# Mutating an antibody Fv against a SHOCT domain-containing protein

Our target is a SHOCT domain-containing protein from *Noviherbaspirillum cavernae*.

Target sequence, possibly one domain of the protein: MKTEDLEKMIFDPNTSQGDKDAALEELMKRLQEEAKAGGPEGASGEGGEESEIQKLLKKLMDGTITPEEMEKLKGLTGKSEEELKEMAGVDAGDPNDNSV

Starting Fv, numbered sequentially along each chain: VH: DVQLQESGPSLVKPSQTLSLTCSVTGDLVRRGSWSWIRKFPGNRLEYMGYVDREGGTTYNPSLKSRISITRDTSKNQYYLDLNSVTTEDTATYYCANAAGDYWGQGTLVTVSA VL: DIVLTQSPATLSVTPGNSVSLSCRASQSVDQWLHWYQQKSHESPRLLIKYTKNRLSGIPSRFRGRGRGTRFRLSINSVETEDFGMYFCQQKYKLPYTFGGGTKLEIK

The predicted pose of the binder on its target:
């Protein structure tokens, strides 16, 4: 499936949240593989501009995302801020450990 | 395996420009966002700024008039220039990716007449 | 600027005991608070992102918690390799300030 088809699924109001989540996970995987490979071939086609969702996801992975950009990413992905922050971390621990 | 290494002079005179290089291996500078951080005597850390994947920069407002962070993607390096230094700029300078999970070893720069 | 105040400045502990390090922000940083460790002659090492999210390879004895202006880093059953400096950093608002640090030392 092309990267642009994954993005179309994410933006389509008729796509279920489960399907949006799966498309987002695949998009993140491709963006991570692009960063590791360091090569000219990426998740998106060369010659086109990066989409807004790709830019925000890369900022999340880079650690340069701002709180305002996080709000945009929540709107685009349908994920909570907590879920997105966990995607930026590698080991979230027990999600039910909320003791104070 | 990502590695960062700072290089440059260890001694700079007041009023001169402090110029440092960060050499990156195991990743491409064009693909990431890259920062400079310094540690003053007495264990005070200061975030200086970063250059992003598009070459845009974000600086600590207190340094904005004196700082420049640039990159050379063909050499896989990025740079710090800090103008008009004083003895208060004496610190250990670190390069790090913007996420903070990869750091150079640090380089001590002393500003002294 | 958002000021981060870490306390205590020095914390002496016998290995095997547990400790809690405090970071207080002068204004809310929500959960945009990160924790670093720095041992003598080493670079800072990122331990925890976004208050509670441990990086890969960080032992589970390290736990972060908090929201808003008050944050803690707990270390259960301190090991000899845990001694060193600990810094909090906020990335909520530029400039991305650090706390003054807590030195964890052997009692």
């Amino acid at each position: 499936m092309k990267t642009e088809d994954l993005e179309k699924m994410i933006f389509d109001p008729n796509t279920s949240q489960g399907d949006k989540d799966a498309a987002l996970e695949e998009l993140m995987k491709r963006l991570q593989e692009e960063a590791k490979a360091g090569g000219p071939e990426g998740a998106s086609g060369e010659g086109g501009e990066e989409s807004e969702i790709q830019k925000l996801l890369k900022k999340l992975m880079d650690g340069t995302i701002t709180p305002e950009e996080m709000e945009k990413l929540k709107g685009l992905t349908g994920k909570s801020e907590e879920e997105l922050k966990e995607m930026a971390g590698v080991d979230a621990g027990d999600p039910n450990d909320n003791s104070v | 395996d990502v590695q960062l290494q700072e290089s440059g002079p260890s001694l700079v005179k007041p009023s001169q420009t402090l110029s440092l290089t960060c050499s990156v291996t195991g990743d491409l500078v064009r693909r990431g966002s890259w920062s400079w951080i310094r540690k003053f005597p007495g264990n005070r850390l200061e975030y200086m700024g970063y250059v992003d994947r598009e070459g845009g920069t974000t600086y600590n407002p207190s340094l904005k008039s004196r700082i420049s962070i640039t990159r050379d993607t063909s050499k896989n390096q990025y740079y710090l220039d800090l103008n008009s230094v004083t003895t208060e700029d004496t610190a250990t300078y670190y390069c790090a990716n913007a996420a903070g999970d990869y750091w150079g070893q640090g380089t001590l720069v002393t500003v002294s007449a | 600027d958002i000021v981060l105040t870490q306390s205590p400045a020095t914390l002496s502990v016998t290995p095997g005991n547990s400790v809690s390090l405090s970071c207080r922000a002068s204004q809310s940083v929500d959960q945009w608070l990160h924790w670093y460790q720095q041992k003598s002659h080493e670079s800072p090492r990122l331990l925890i992102k976004y208050t509670k999210n441990r990086l890969s390879g960080i032992p589970s004895r390290f736990r972060g918690r908090g929201r808003g202006t008050r944050f803690r880093l707990s270390i259960n059953s301190v090991e000899t390799e845990d001694f060193g400096m600990y810094f909090c950093q906020q990335k909520y608002k530029l400039p991305y300030t650090f706390g003054g640090g807590t030195k964890l030392e052997i009692k």

Every structure and outcome here is a computed prediction, and none comes from an experiment.

## Trial 1: light-chain Y50→L

The predicted interface with Y50→L is worse than that of our reference, the starting design. This CDR-L2 tyrosine rests against target K85, and with leucine there is no reliable pose. A broad ring may support the long lysine side chain better than a short, branched group does. We keep tyrosine.

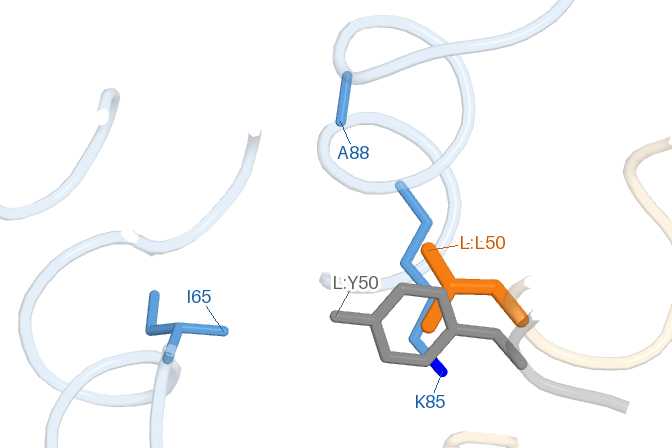
Light-chain Y50→L, with the old side chain in gray, the new one in orange, and target I65, K85 and A88 in blue. In every panel, a dashed line is a polar contact in that particular model; only those that persist from model to model count as bonds in the text.

## Trial 2: heavy-chain R30→N + light-chain W32→V

Introduce R30→N + W32→V and you get a decline in predicted binding. Heavy-chain R30, in CDR-H1, has no steady partner. Light-chain W32, in CDR-L1, covers target I65, T66, P67 and M70 and hydrogen-bonds to E81. The variant cannot be placed confidently. Losing the large ring is the natural suspect, but the mutations come together, so we cannot separate them. Neither stays.

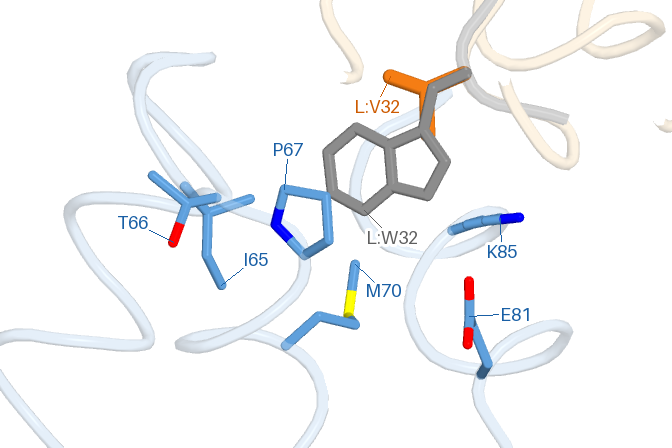
Light-chain W32→V, laid onto the reference pose, near target I65, P67, M70 and E81.

## Trial 3: heavy-chain R31→T

Here's what R31→T does: it raises predicted affinity by a wide margin. In CDR-H1, arginine lies against target E34 and forms a salt bridge with it. Threonine instead sits against target A35 and hydrogen-bonds to its backbone.

The pose shifts too. Light-chain K91 gains a hydrogen bond to the backbone of target G63, while light-chain R54 loses its backbone bond to target D91. Perhaps the shorter side chain lets the Fv settle into a better overall fit. This becomes our reference.

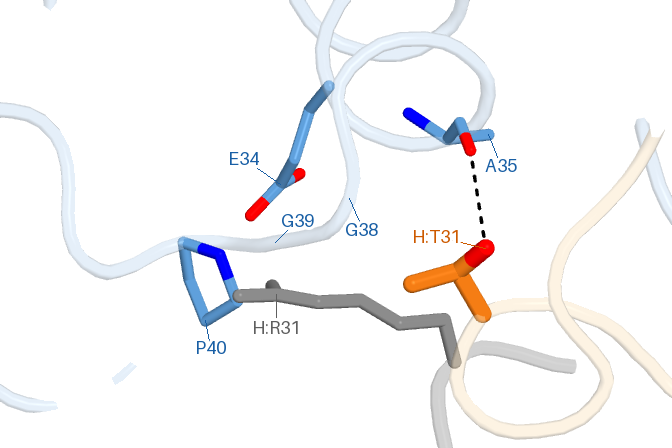
Heavy-chain R31→T beside target E34, A35, G38, G39 and P40.

## Trial 4: light-chain N53→Q

The modelled interface for N53→Q falls below that of the reference. This CDR-L2 asparagine now only grazes target K85 and E86. Glutamine, one carbon longer, grazes both plus A92, and the pose shifts. Such faint contacts do not explain the loss. Asparagine stays.

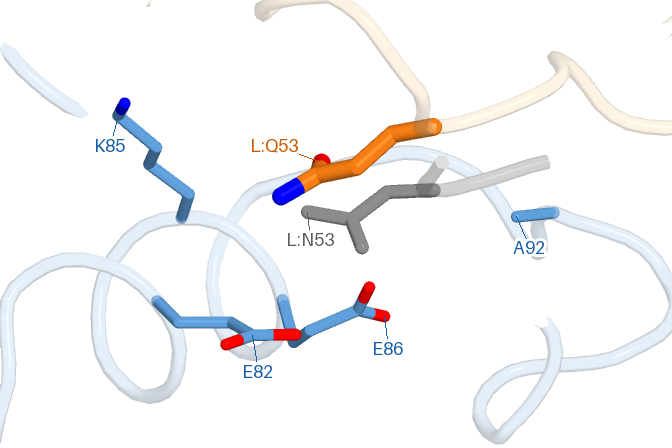
Light-chain N53→Q with target E82, K85, E86 and A92.

## Trial 5: light-chain Y96→W

Put in Y96→W and predicted binding improves. Tyrosine at this CDR-L3 position makes no consistent contact, whereas tryptophan rests on target T64. The larger ring plausibly spans a gap to that target loop. We carry W96 forward in the new reference.

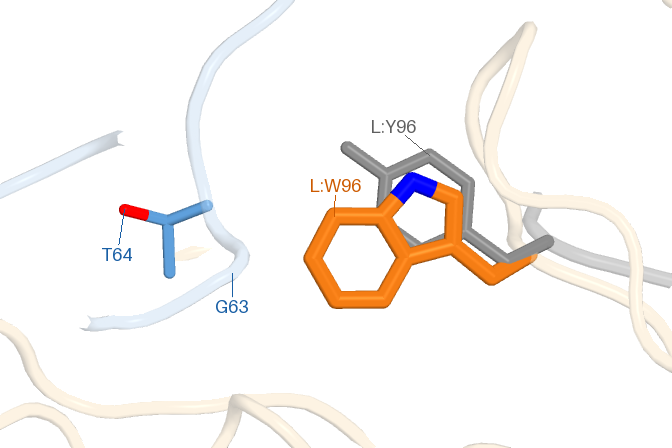
Light-chain Y96→W next to target G63 and T64.

## Trial 6: heavy-chain R30→Q

What does R30→Q do? It leaves predicted affinity about the same. Arginine brushes target G38 and G39, and glutamine has no lasting contact, so that light touch seems to be worth little. The reference keeps arginine.

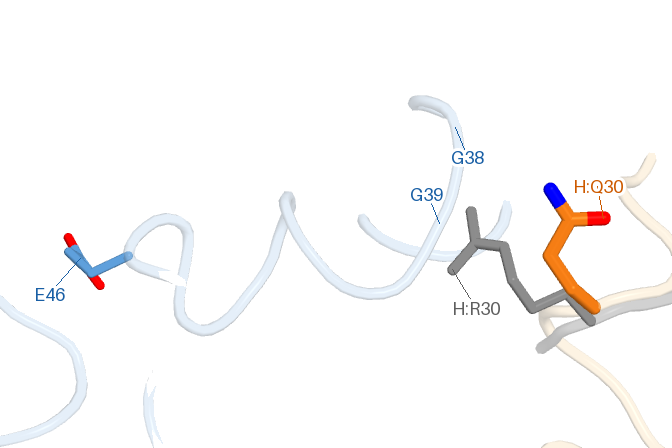
Heavy-chain R30→Q with target G38, G39 and E46.

## Trial 7: light-chain K49→F

With K49→F, the computed interface is far worse than the reference's. K49 is a framework residue, yet it donates a hydrogen bond to the backbone of target A88. Phenylalanine yields no dependable pose. Its rigid, nonpolar ring may fit poorly where a flexible, polar side chain meets the backbone. We drop it.

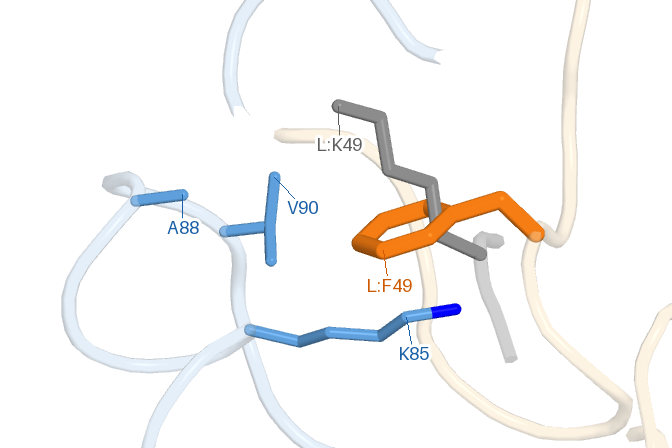
Light-chain K49→F near target K85, A88 and V90.

## Trial 8: light-chain K91→E

Introduce K91→E and you see a steep decline in predicted binding. This CDR-L3 lysine makes the hydrogen bond to target G63 that appears in trial 3, and the glutamate variant has no trustworthy pose. A backbone carbonyl pairs with a donor, so offering it a negatively charged acceptor is a likely cause. Lysine stays.

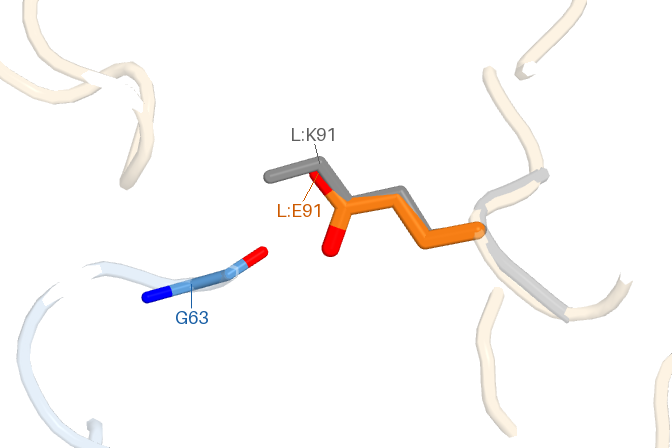
Light-chain K91→E, overlaid on the reference pose, beside target G63.

## Trial 9: light-chain Q31→M

Here's the effect of Q31→M: it lowers expected affinity. The CDR-L1 glutamine skims target E82 and K85, while methionine skims only K85. A polar amide may suit these charged neighbours better, though the contacts are too slight to settle it. We retain glutamine.

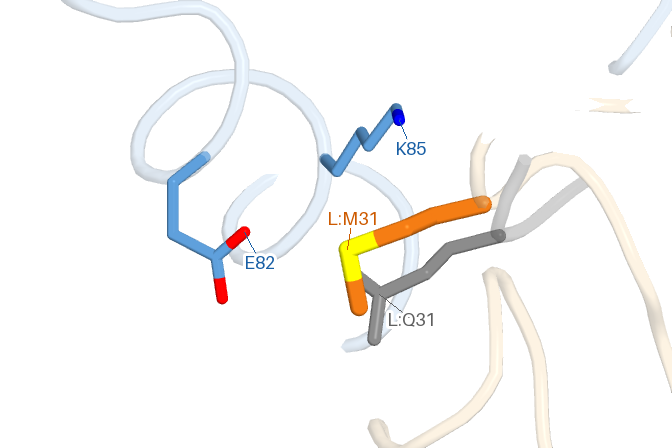
Light-chain Q31→M with target E82 and K85.

## Trial 10: light-chain K49→Q

The predicted interface for K49→Q is about equal to that of the reference. The hydrogen bond to target A88 gives way to glancing contacts with A88 and G89. So the bond looks dispensable, and phenylalanine's trouble in trial 7 more likely reflects its bulk or nonpolar character. The reference keeps lysine.

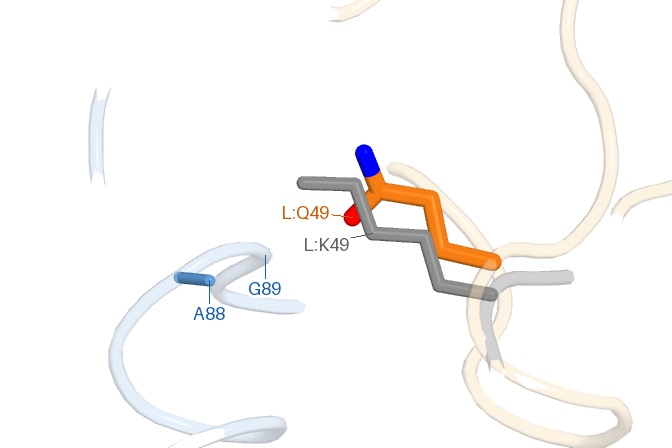
Light-chain K49→Q beside target A88 and G89.

## Trial 11: heavy-chain G32→S + S33→L

Make G32→S + S33→L and predicted binding drops sharply. In CDR-H1, G32 only just reaches target D62, while S33 sits against it and hydrogen-bonds through both backbone and side chain. No convincing pose emerges for the variant. Leucine removes a hydroxyl and adds bulk, but this pair alone cannot tell us which mutation is responsible. We discard both.

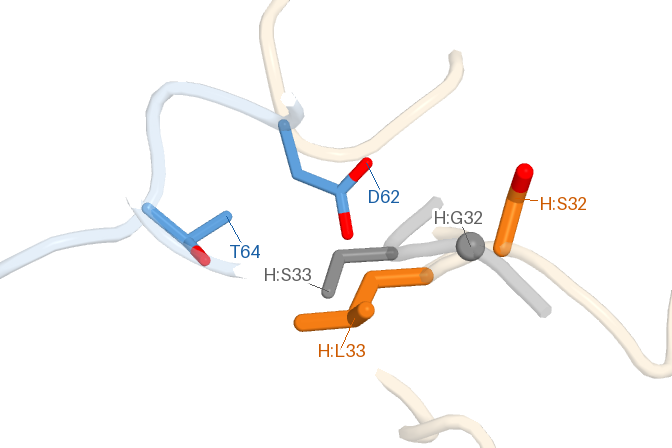
Heavy-chain G32→S + S33→L with target D62 and T64.

## Trial 12: heavy-chain S33→N

What S33→N does is greatly lower predicted affinity. We go from serine's close hydrogen bonding with target D62 to a complex that cannot be modelled confidently. Asparagine can also donate hydrogen bonds, so polarity is apparently not enough, and size or geometry probably matters. Serine remains.

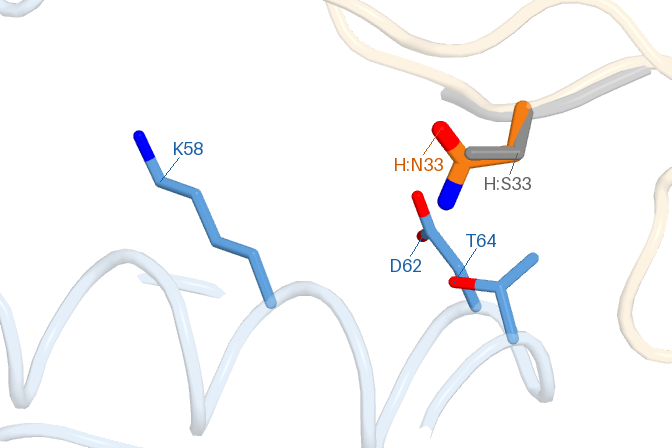
Heavy-chain S33→N, laid onto the reference pose, near target K58, D62 and T64.

## Trial 13: heavy-chain T31→E + G32→S

The modelled interface for T31→E + G32→S roughly matches the reference's. Glutamate preserves threonine's contact with target A35 but brings a like charge near E34. Serine turns glycine's faint contact with target D62 into a hydrogen bond. A cost and a gain may cancel, or both may be small. Since S32 is tolerated here, suspicion in trial 11 falls more on leucine. We adopt neither mutation.

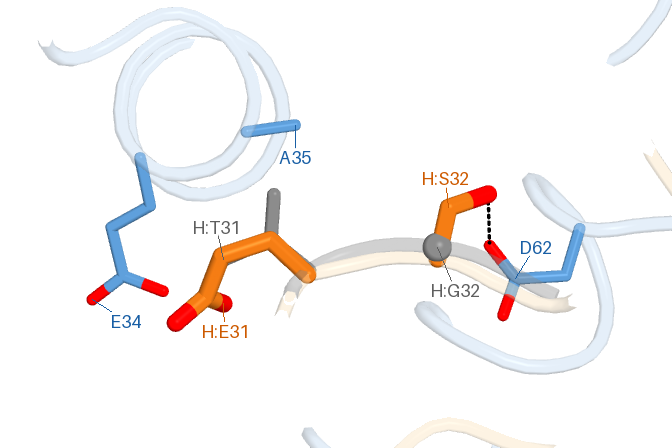
Heavy-chain T31→E + G32→S with target E34, A35 and D62.

## Trial 14: heavy-chain R53→E

Introduce R53→E and you get a large loss in predicted binding. This CDR-H2 arginine lies against target K58, despite their shared positive charge, and forms a salt bridge with D62. Glutamate could in principle pair with K58, but it gives no reliable pose. We can infer that complementing D62 matters more than relieving the repulsion from K58. Arginine stays.

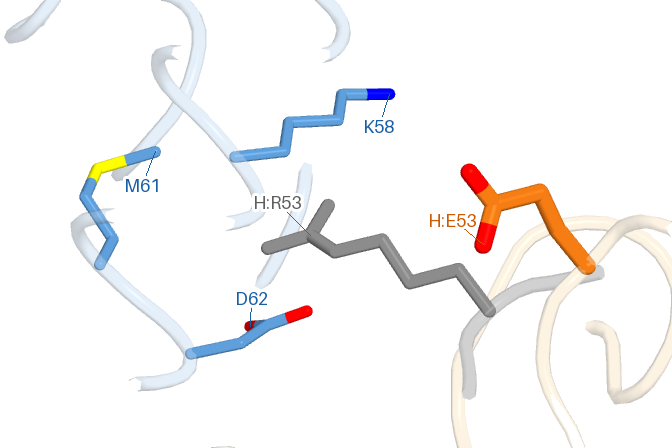
Heavy-chain R53→E beside target K58, M61 and D62.

## Trial 15: heavy-chain S33→Y

Here's what S33→Y does: it cuts expected affinity severely. Serine's hydrogen bonds to target D62 again give way to an uncertain pose. Tyrosine has a hydroxyl too, but carries it at the far end of a ring. Taken with leucine and asparagine, this suggests that only a small residue fits. We keep serine.

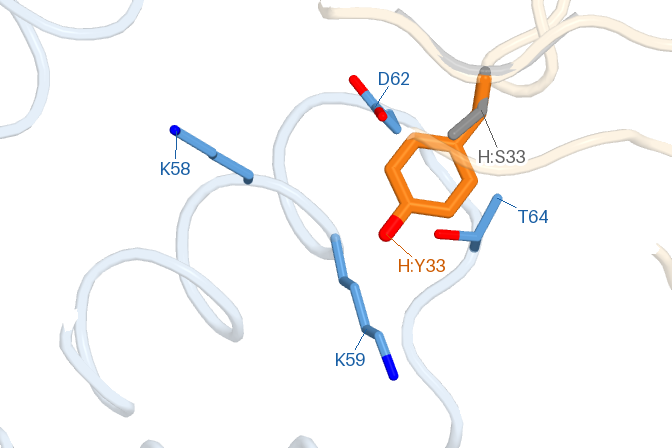
Heavy-chain S33→Y, overlaid on the reference pose, with target K58, K59, D62 and T64.

## Trial 16: heavy-chain D101→R + light-chain Y50→K

The computed interface for D101→R + Y50→K is far poorer than the reference's. Heavy-chain D101, in CDR-H3, has no stable target contact, while light-chain Y50 leans on target K85. The variant cannot be positioned with confidence. Swapping that ring for a positive charge beside K85 could hurt, consistent with trial 1, but the heavy-chain charge reversal may contribute. Both are dropped.

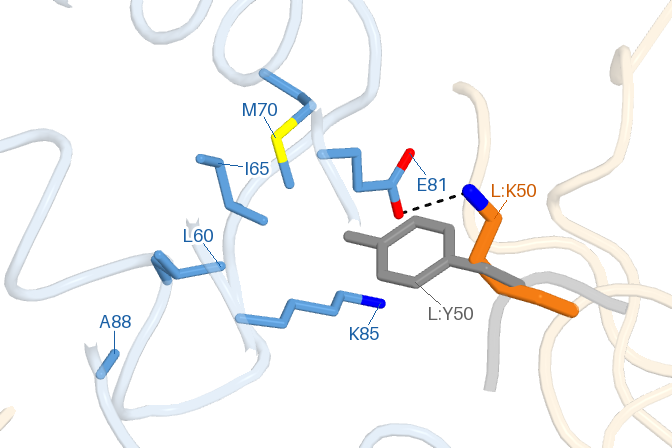
Light-chain Y50→K among target I65, M70, E81, K85 and A88.

## Trial 17: heavy-chain R30→K + D101→E

Bring in R30→K + D101→E and you get an improvement in predicted binding. Where arginine brushes target G38 and G39, lysine hydrogen-bonds to the G38 backbone. Glutamate just reaches target A88, where aspartate has no steady contact.

Nearby, heavy-chain T31 regains its hydrogen bond to the backbone of target A35 and settles against G38, while heavy-chain S33 loses its backbone bond to target D62. Both mutations preserve charge, so the gain probably comes from shape and reach, though we cannot credit either alone. We keep both.

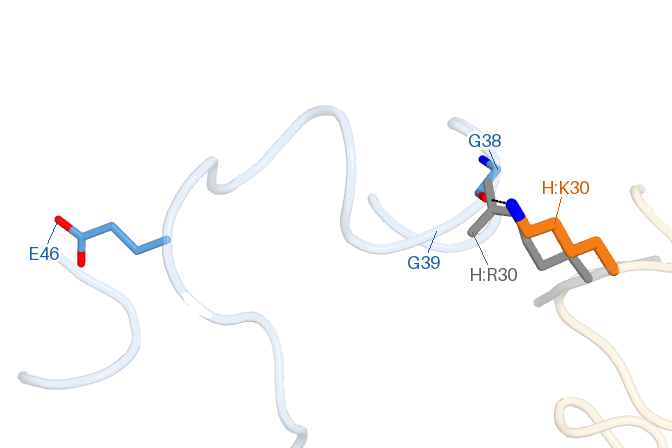
Heavy-chain R30→K with target G38, G39 and E46.

## Heavy-chain R30→K + R31→T + D101→E + light-chain Y96→W

These mutations together give our best design. It is predicted to bind far better than the starting Fv, with moderate confidence in the modelled interface.

Final sequence: VH: DVQLQESGPSLVKPSQTLSLTCSVTGDLVKTGSWSWIRKFPGNRLEYMGYVDREGGTTYNPSLKSRISITRDTSKNQYYLDLNSVTTEDTATYYCANAAGEYWGQGTLVTVSA VL: DIVLTQSPATLSVTPGNSVSLSCRASQSVDQWLHWYQQKSHESPRLLIKYTKNRLSGIPSRFRGRGRGTRFRLSINSVETEDFGMYFCQQKYKLPWTFGGGTKLEIK

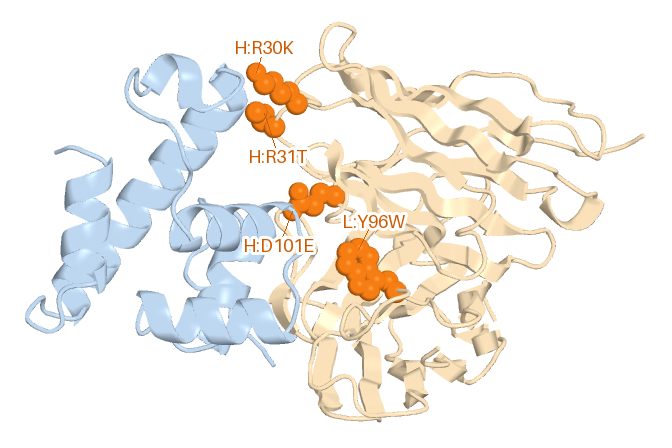
The whole final complex, with the target in pale blue, the binder in pale orange, and side chains that differ from the start as orange spheres.

So what does this target want? Around target D62, the predictions favor a small hydrogen-bonding serine at heavy-chain 33 and a positive arginine at heavy-chain 53. Next door, they favor a donor, light-chain K91, for the backbone of target G63.

They also favor aromatic surfaces: light-chain W96 on target T64, light-chain Y50 on target K85, and probably light-chain W32 across target I65, T66, P67 and M70, although W32 is changed only in a pair.

Near target A35 and G38, the preferred arrangement uses heavy-chain T31 and K30 to hydrogen-bond to the backbone, with the evidence for K30 tied to heavy-chain E101. Light-chain 49 accepts a flexible polar residue, either lysine or glutamine.

Finally, the predictions argue against larger residues at heavy-chain 33, arginine at heavy-chain 31, negative charge at heavy-chain 53 or light-chain 91, phenylalanine at light-chain 49, and removing the contacting rings. Even at the fringe, they prefer light-chain Q31 to methionine and light-chain N53 to glutamine, so a faint contact does not make a position free to change.